# Designing a minibinder for a SET domain-containing protein

The target is a SET domain-containing protein from the Terrabacteria group.

Target sequence: MLPFCVKDTGKYGRGLFATRAIKKDELIEVSPVIVSPKDEWKYLKKTVLFYYCFHWGKKDTAIALGYGALFNHSYSPNIRFKNNKENFTIDFHALKDIKEGEELTINYKGDPDDKSELWFDVIE

Starting binder: GDDDDDELPADRSPERFAEIRREFEALPDAAAKRRFLRRLARFGSPFYLYLVYQLGAEMLRAGELTPEEEEAFRRQARAFLGEDEFRELLQ

Modelled complex:
Amino acid sequence: MLPFCVKDTGKYGRGLFATRAIKKDELIEVSPVIVSPKDEWKYLKKTVLFYYCFHWGKKDTAIALGYGALFNHSYSPNIRFKNNKENFTIDFHALKDIKEGEELTINYKGDPDDKSELWFDVIE
Amino acid sequence: GDDDDDELPADRSPERFAEIRREFEALPDAAAKRRFLRRLARFGSPFYLYLVYQLGAEMLRAGELTPEEEEAFRRQARAFLGEDEFRELLQ
């Protein structure tokens, strides 16, 4: 039995919600991926899938199978994730203890390979 | 007006992007806009980064980038988007 279920959050679509208490560091989802090469990005961005993709390495993107694409985002997430390049999965773990009924949220900054330096940050 | 009775929910929608864009456009100055873009980029996903570059292009057109920032923006956006999408972004 999964420790979460899909619920309609209204304006922001569906989200994942805890069906029981979840302990910090518990593995809750292992999502296999379909990797989309960088040169297909111009087509992907014209589809609904673009809103659900993850980075895969420096150049590519990935679509998570299973439930991984359905986590909503938060600046204060309770789920962390990591690309597992060896198994071609994205693995999701609890960042903290989570109570039954809480929404499960991620932030893509939880991927340590993310380069977030912008054009106004390059000044010395 | 809440009309979501007969719609399938979407957790990342044009309506959400429109909300983010309206918030950005209401910001009082370039410094506030840069802080906002830094926050969006912290999400780090391909679609939020795409939005960051779209909003950055609006700042470029509005004359809100220094020459050094403009050069860095063009380089970064081209590398992220590729040549064709970069040209489209700047139209």
């Amino acid at each position: 039995m999964l420790p979460f279920c899909v619920k309609d959050t209204g304006k922001y679509g569906r989200g994942l919600f805890a069906t029981r208490a979840i302990k910090k560091d518990e593995l809750i989802e292992v999502s296999p991926v379909i990797v989309s090469p960088k040169d297909e990005w111009k087509y992907l961005k014209k589809t609904v899938l673009f809103y659900y993709c993850f980075h895969w390495g420096k150049k590519d993107t990935a679509i998570a199978l299973g439930y991984g694409a359905l986590f909503n985002h938060s600046y204060s997430p309770n789920i962390r994730f990591k690309n597992n390049k060896e198994n071609f999965t994205i693995d999701f773990h609890a960042l903290k203890d989570i109570k039954e009924g809480e929404e499960l949220t991620i932030n893509y900054k939880g991927d340590p390979d993310d380069k977030s330096e912008l054009w106004f940050d390059v000044i010395e | 007006g809440d009309d979501d009775d007969d719609e399938l929910p979407a957790d990342r929608s044009p309506e959400r992007f429109a909300e983010i864009r309206r918030e950005f456009e209401a910001l009082p100055d370039a410094a506030a806009k840069r802080r906002f873009l830094r926050r969006l980029a912290r999400f780090g996903s391909p679609f939020y980064l795409y939005l960051v570059y779209q909003l950055g292009a609006e700042m470029l057109r509005a004359g809100e980038l220094t020459p050094e920032e403009e050069e860095a923006f063009r380089r970064q956006a081209r590398a992220f988007l590729g040549e064709d999408e970069f040209r489209e972004l700047l139209q």

Structures and outcomes alike are computed, not measured, with each effect drawn from comparing predicted interfaces.

## The binder's first three helices

Q: What happens on changing binder glutamate 19 to methionine?

A: The candidate comes out behind the starting design in the prediction. In helix 1, Glu19 hydrogen-bonds to target Tyr12, a role methionine fills poorly. That may matter, but the candidate has no reliable pose to confirm it.

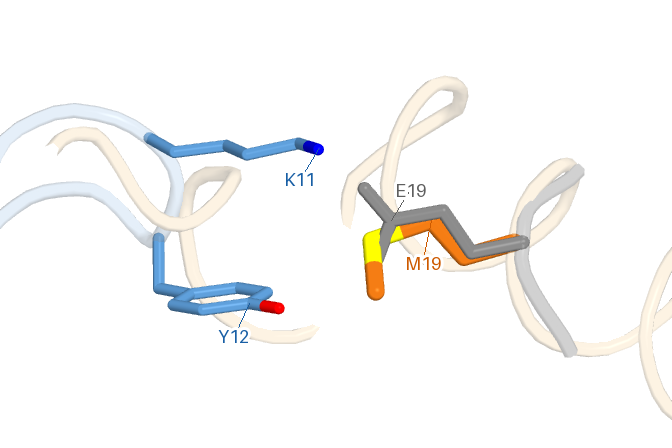
Glutamate 19 to methionine, overlaid on the earlier pose, with the old side chain gray, the new one orange and target Lys11 and Tyr12 blue. In every panel, a dashed line is a polar contact in that particular model; the text follows the consensus of the predictions, so the two can differ.

Q: What about glutamate 19 to lysine, arginine 38 to valine and leucine 49 to phenylalanine?

A: This also falls behind, leaving the starting design as the incumbent. Valine cannot keep Arg38's salt bridge to target Asp121, but the pose is uncertain and no single substitution can be blamed.

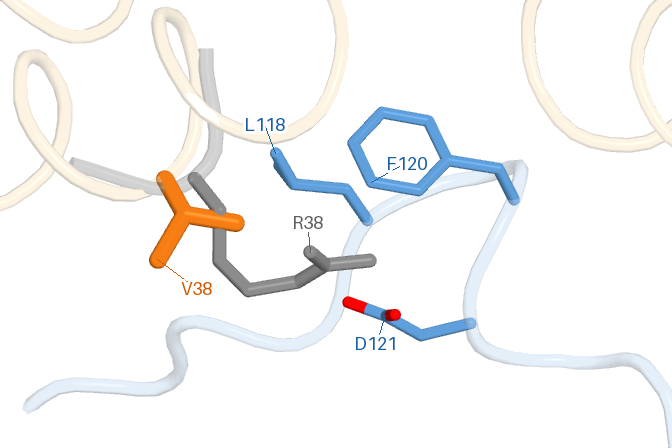
Arginine 38 to valine, overlaid on the earlier pose, with target Leu118, Phe120 and Asp121.

Q: How does phenylalanine 47 to proline fare?

A: It comes out far ahead in the prediction and becomes the incumbent. Both side chains rest against target Phe50 and Tyr51, so the compact proline may fit better or steady the start of helix 3. Binder Ala10 and Arg12 also gain contacts with target His73 and Tyr108, respectively.

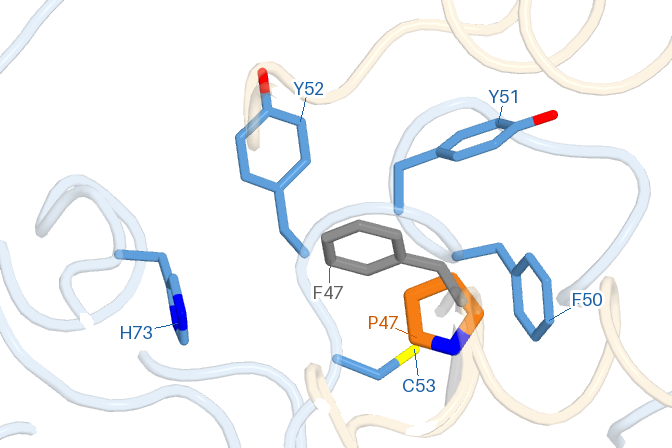
Phenylalanine 47 to proline beside target Phe50 and Tyr51.

Q: What follows from leucine 8 to isoleucine with proline 46 to phenylalanine?

A: The pair lands behind the incumbent. Ile8 reaches target Tyr75, while Phe46 trades target Cys53 and Phe54 for Phe50 and a backbone hydrogen bond to His55. Binder Arg12 and Tyr48 lose target Tyr108, which may outweigh those gains.

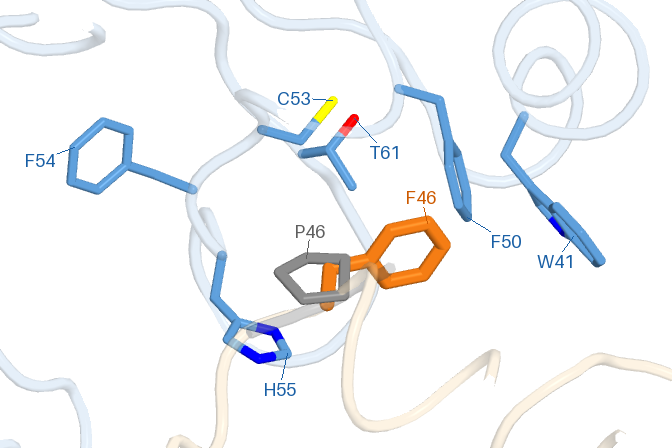
Proline 46 to phenylalanine among target Trp41, Phe50, Cys53, Phe54 and His55.

Q: And if proline 46 to phenylalanine comes with phenylalanine 43 to isoleucine and valine 52 to isoleucine?

A: The prediction puts this candidate ahead, and all three substitutions carry forward. Phe46 now keeps target Cys53 while touching Trp41, Phe50, His55 and Thr61, a ring-rich pocket that plausibly suits it. Ile43 shifts from target His73 to Tyr108, and Ile52 from target Leu118 and Trp119 to Phe120. The credit belongs to the combination.

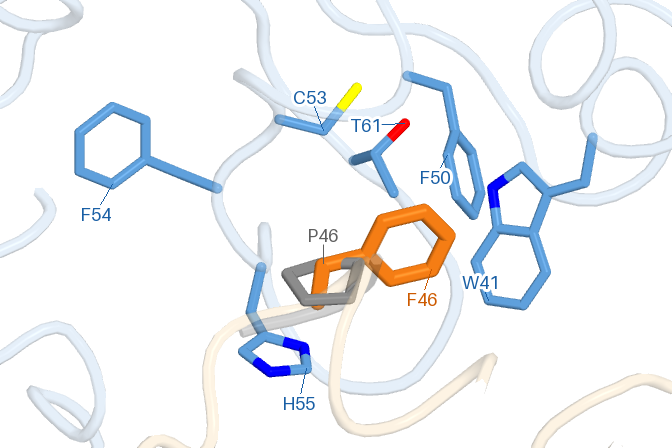
Proline 46 to phenylalanine with target Trp41, Phe50, Cys53, His55 and Thr61.

## The binder's opening loop and the interface edges

Q: Does changing proline 9 to glutamate matter?

A: The candidate comes out about level and is not kept. Pro9 has no steady partner, whereas Glu9 forms a salt bridge with target Lys11 and a hydrogen bond to Tyr12. Losses elsewhere, including binder Glu88's salt bridge to target Lys45, may offset these.

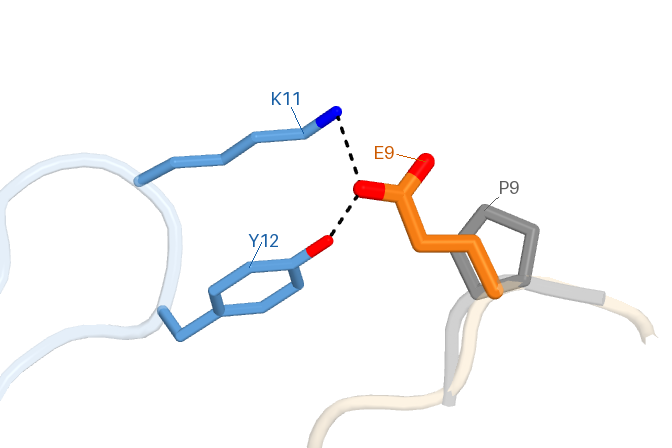
Proline 9 to glutamate near target Lys11 and Tyr12.

Q: What of leucine 8 to proline, arginine 42 to valine and glutamate 88 to leucine?

A: Together they fall far behind. Pro8 loses the backbone hydrogen bond to target Tyr75, and Leu88 the salt bridge to target Lys45. Val42 keeps target Tyr75 and adds Lys109, apparently too little to compensate.

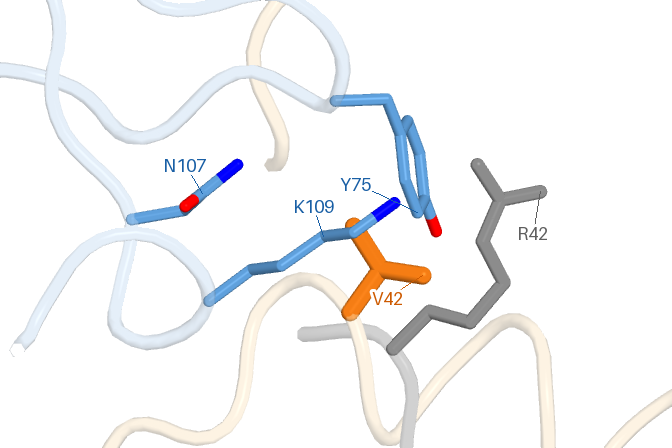
Arginine 42 to valine beside target Tyr75, Asn107 and Lys109.

Q: How does glutamate 69 to leucine compare?

A: It runs about even, so the incumbent stays. Glu69 only grazes target Trp119, Phe120 and Val122, while leucine settles against that phenylalanine. Nonpolar contact alone seems to add little here.

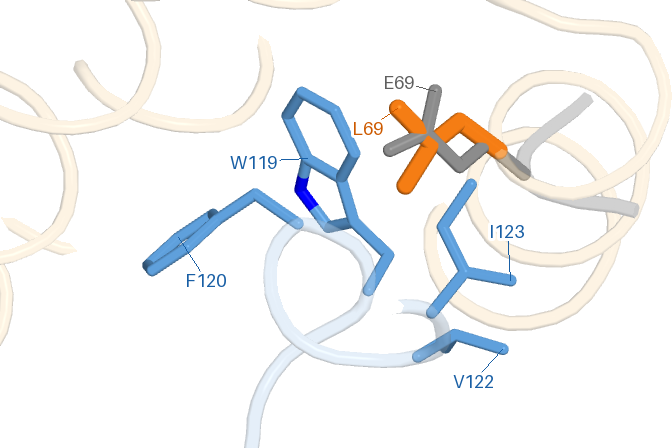
Glutamate 69 to leucine near target Trp119, Phe120 and Val122.

Q: What results from arginine 12 to leucine, leucine 37 to alanine and tyrosine 53 to leucine?

A: The candidate comes out far behind, with no dependable pose. In the incumbent, Arg12 hydrogen-bonds to target Asn72, Tyr108 and the backbone of Ala69 and Phe71, while binder Leu37 lies against target Trp119 and Phe120. The replacements probably weaken both patches.

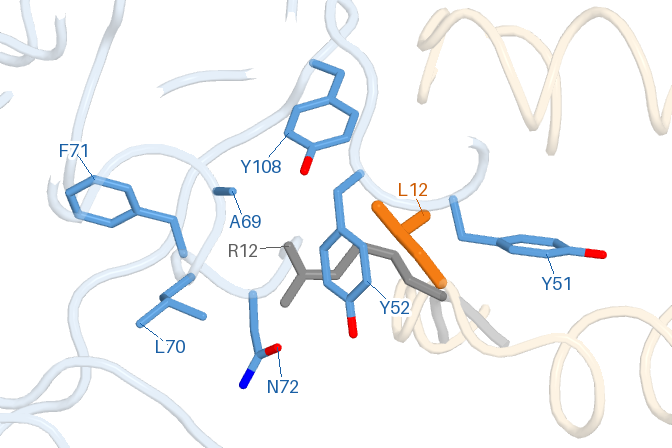
Arginine 12 to leucine among target Tyr51, Ala69, Phe71, Asn72 and Tyr108.

Q: What does arginine 12 to methionine do alone?

A: It too drops far behind in the prediction. Methionine still touches target Tyr51, but loses Tyr52, Tyr108 and all of arginine's hydrogen bonds. A long side chain appears insufficient without the guanidinium group, which can donate to several acceptors at once.

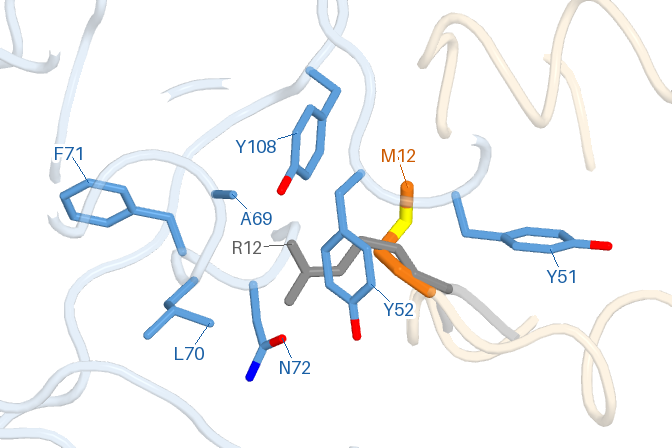
Arginine 12 to methionine among target Tyr51, Tyr52, Asn72 and Tyr108.

Q: Where do leucine 49 to glutamate and glutamate 68 to arginine leave the design?

A: About level, and neither is kept. Arg68 removes a like-charge pairing with target Glu124, and Glu49 hydrogen-bonds to target His55. However, binder Gly44 and Phe46 lose their backbone bonds to that histidine, perhaps cancelling the benefit.

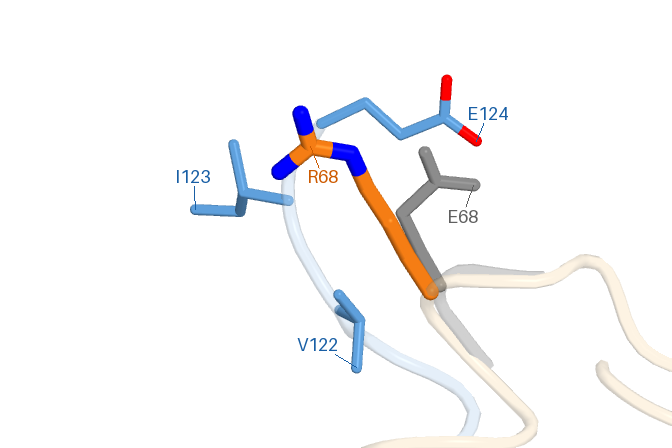
Glutamate 68 to arginine beside target Val122, Ile123 and Glu124.

Q: Suppose glutamate 68 to arginine comes instead with glutamate 7 to alanine and leucine 81 to tyrosine?

A: The prediction is again roughly a tie, and the incumbent holds. Ala7 and Tyr81 keep their predecessors' partners, target Tyr75 and Trp41, while Arg68 only brushes target Val122. Removing the like-charge pairing brings no net gain in either combination.

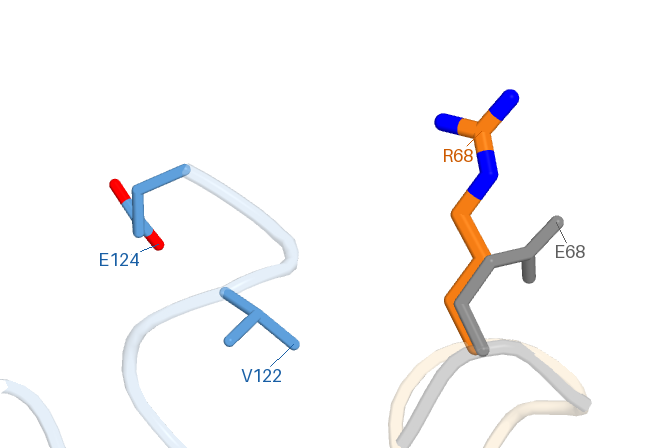
Glutamate 68 to arginine with target Val122 and Glu124.

## Around target Trp41 and Tyr51

Q: What is the effect of phenylalanine 17 to methionine?

A: This candidate ends up far behind. Either residue touches target Tyr51, but binder Arg12 now bonds to that tyrosine's backbone and loses its bonds to target Phe71 and Asn72. The binder's rigid ring may help hold the arginine in position.

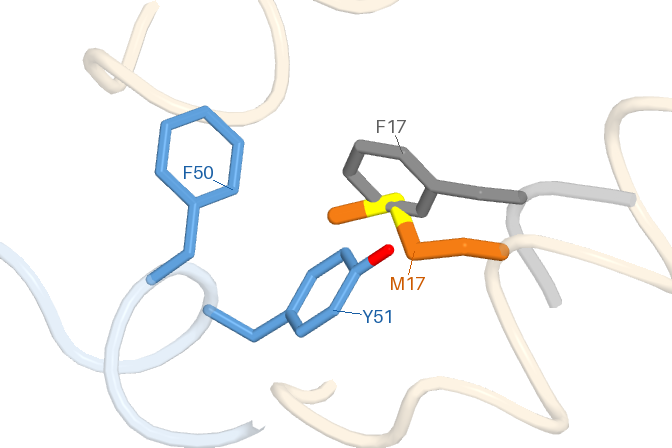
Phenylalanine 17 to methionine beside target Phe50 and Tyr51.

Q: And phenylalanine 46 to glycine?

A: The prediction places it far behind and gives no trustworthy pose. Glycine has no side chain to fill the pocket around target Trp41, Phe50 and His55, and it may also loosen binder helix 3.

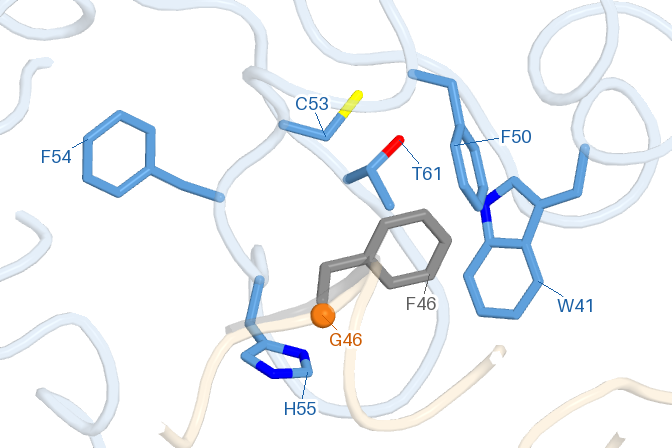
Phenylalanine 46 to glycine, overlaid on the earlier pose, with target Trp41, Phe50 and His55.

Q: How about phenylalanine 17 to methionine with phenylalanine 80 to serine and leucine 81 to phenylalanine?

A: The trio trails far behind. Phe81 keeps target Trp41, but Ser80 gives up both that tryptophan and target Lys38. Binder Arg12 again loses hydrogen bonds. Since Met17 alone is so costly, the share of the other two is unclear.

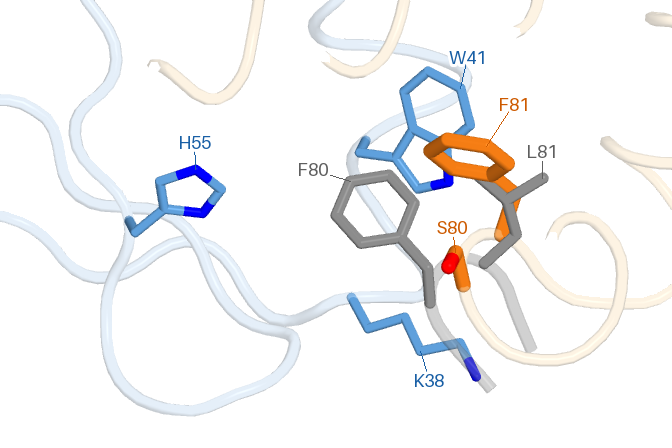
Phenylalanine 80 to serine and leucine 81 to phenylalanine near target Lys38, Trp41 and His55.

## The target's C-terminal tail

Q: What comes of glutamate 7 to methionine with phenylalanine 73 to aspartate?

A: The candidate comes out far behind. Met7 moves from target Tyr75 to Tyr12 and Ser74, and binder Leu8 loses its backbone bond to target Tyr75. Asp73 keeps contact with target Trp119 and adds a hydrogen bond, but a charge in these nonpolar surroundings may be costly. Either substitution could be responsible.

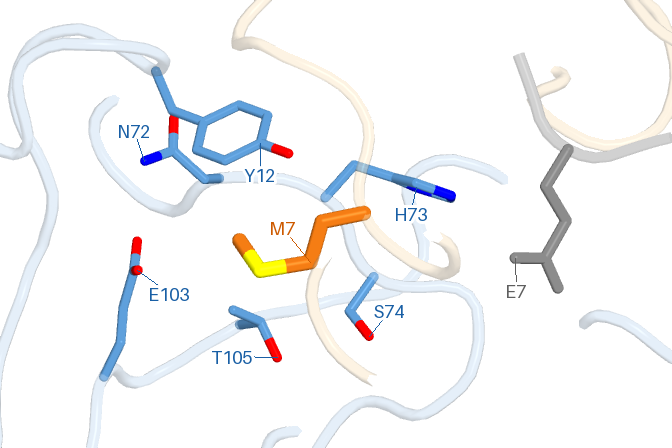
Glutamate 7 to methionine, with the old binder overlaid on the new pose, near target Tyr12 and Ser74.

Q: What about threonine 66 to serine with glutamate 69 to arginine?

A: This pair moves ahead in the prediction and becomes the incumbent. Both old residues merely skim the tail. Now Ser66 rests against target Glu124, while Arg69 forms a salt bridge with it and hydrogen-bonds to the backbone of target Phe120 and Val122. These polar links may supply what Leu69 lacks, though arginine's contribution is not isolated.

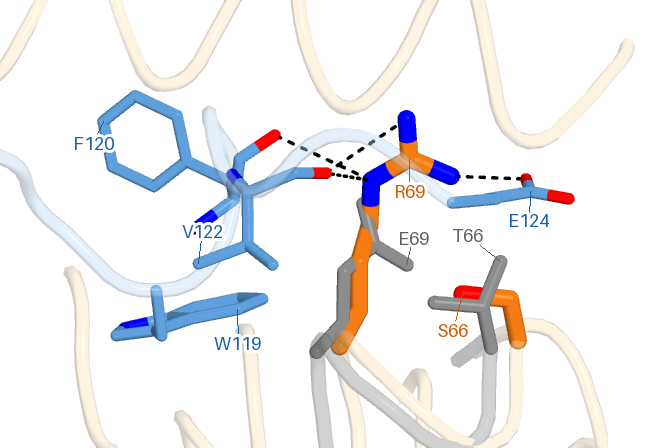
Glutamate 69 to arginine and threonine 66 to serine beside target Phe120, Val122 and Glu124.

## The turn between binder helices 2 and 3

Q: How does isoleucine 43 to histidine fare?

A: It comes out behind. His43 keeps the contact with target Tyr108 and the backbone bond to Lys109, and adds target His73. Yet binder Ala10 and Arg12 lose their packing against target Tyr108, suggesting that the ring disturbs the opening loop.

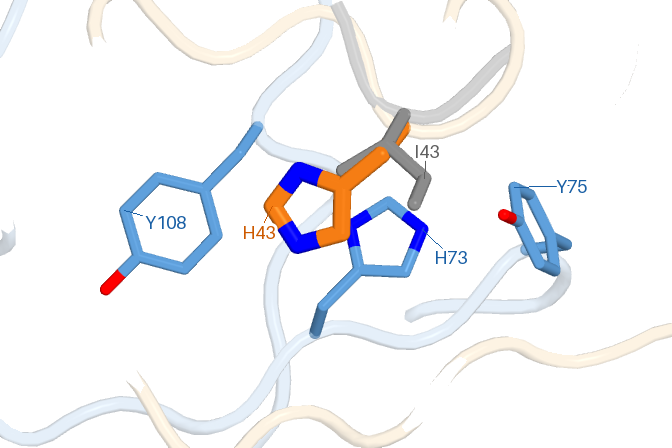
Isoleucine 43 to histidine among target His73, Tyr75 and Tyr108.

Q: What happens with proline 47 to leucine and leucine 49 to serine?

A: The candidate falls far behind the incumbent. Leu47 still meets target Phe50 and Tyr51, and position 49 still only grazes target His55, so their own contacts do not explain it. Binder Gly44 loses its backbone bond to that histidine, which would fit proline shaping the turn.

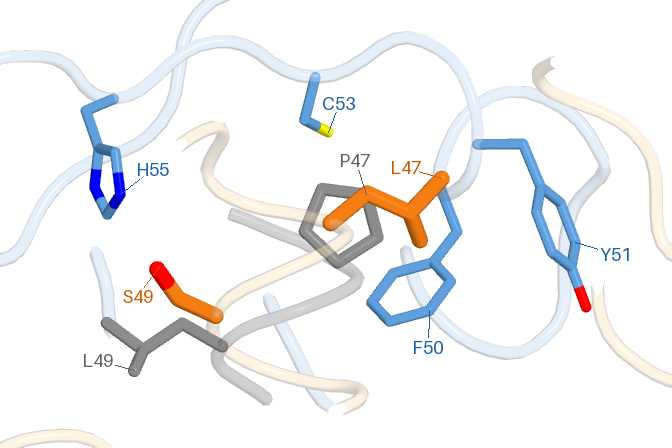
Proline 47 to leucine and leucine 49 to serine near target Phe50, Tyr51 and His55.

## The whole interface

The best design carries Ile43, Phe46, Pro47, Ile52, Ser66 and Arg69. It comes out far ahead of the start in the prediction, with a confidently modelled interface.

Final binder: GDDDDDELPADRSPERFAEIRREFEALPDAAAKRRFLRRLARIGSFPYLYLIYQLGAEMLRAGELSPEREEAFRRQARAFLGEDEFRELLQ

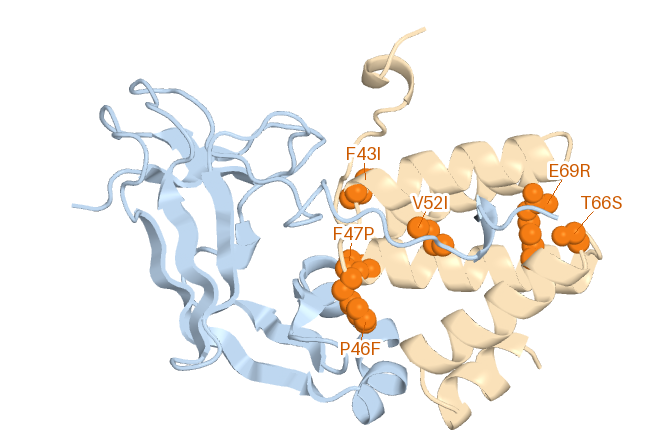
The final complex, with the target pale blue, the binder pale orange and the substituted side chains as orange spheres.

The predictions favor arginine at binder position 12, hydrogen-bonding around target Asn72, and phenylalanine at 17 against target Tyr51. They favor proline at 47 and a filled pocket at 46, where phenylalanine does well alongside isoleucines at 43 and 52. Along the tail, the favored design covers target Trp119 and Phe120 with nonpolar side chains at binder positions 37, 52 and 73, and meets target Glu124 with its own Ser66 and Arg69.

On the binder, the predictions disfavor methionine at 12, 17 or 19, glycine at 46 and histidine at 43. Combinations containing Pro8, Leu47 or Asp73 also fare badly, though individual blame is less certain. Extra contacts at the edges seem worth little when they cost established hydrogen bonds or packing.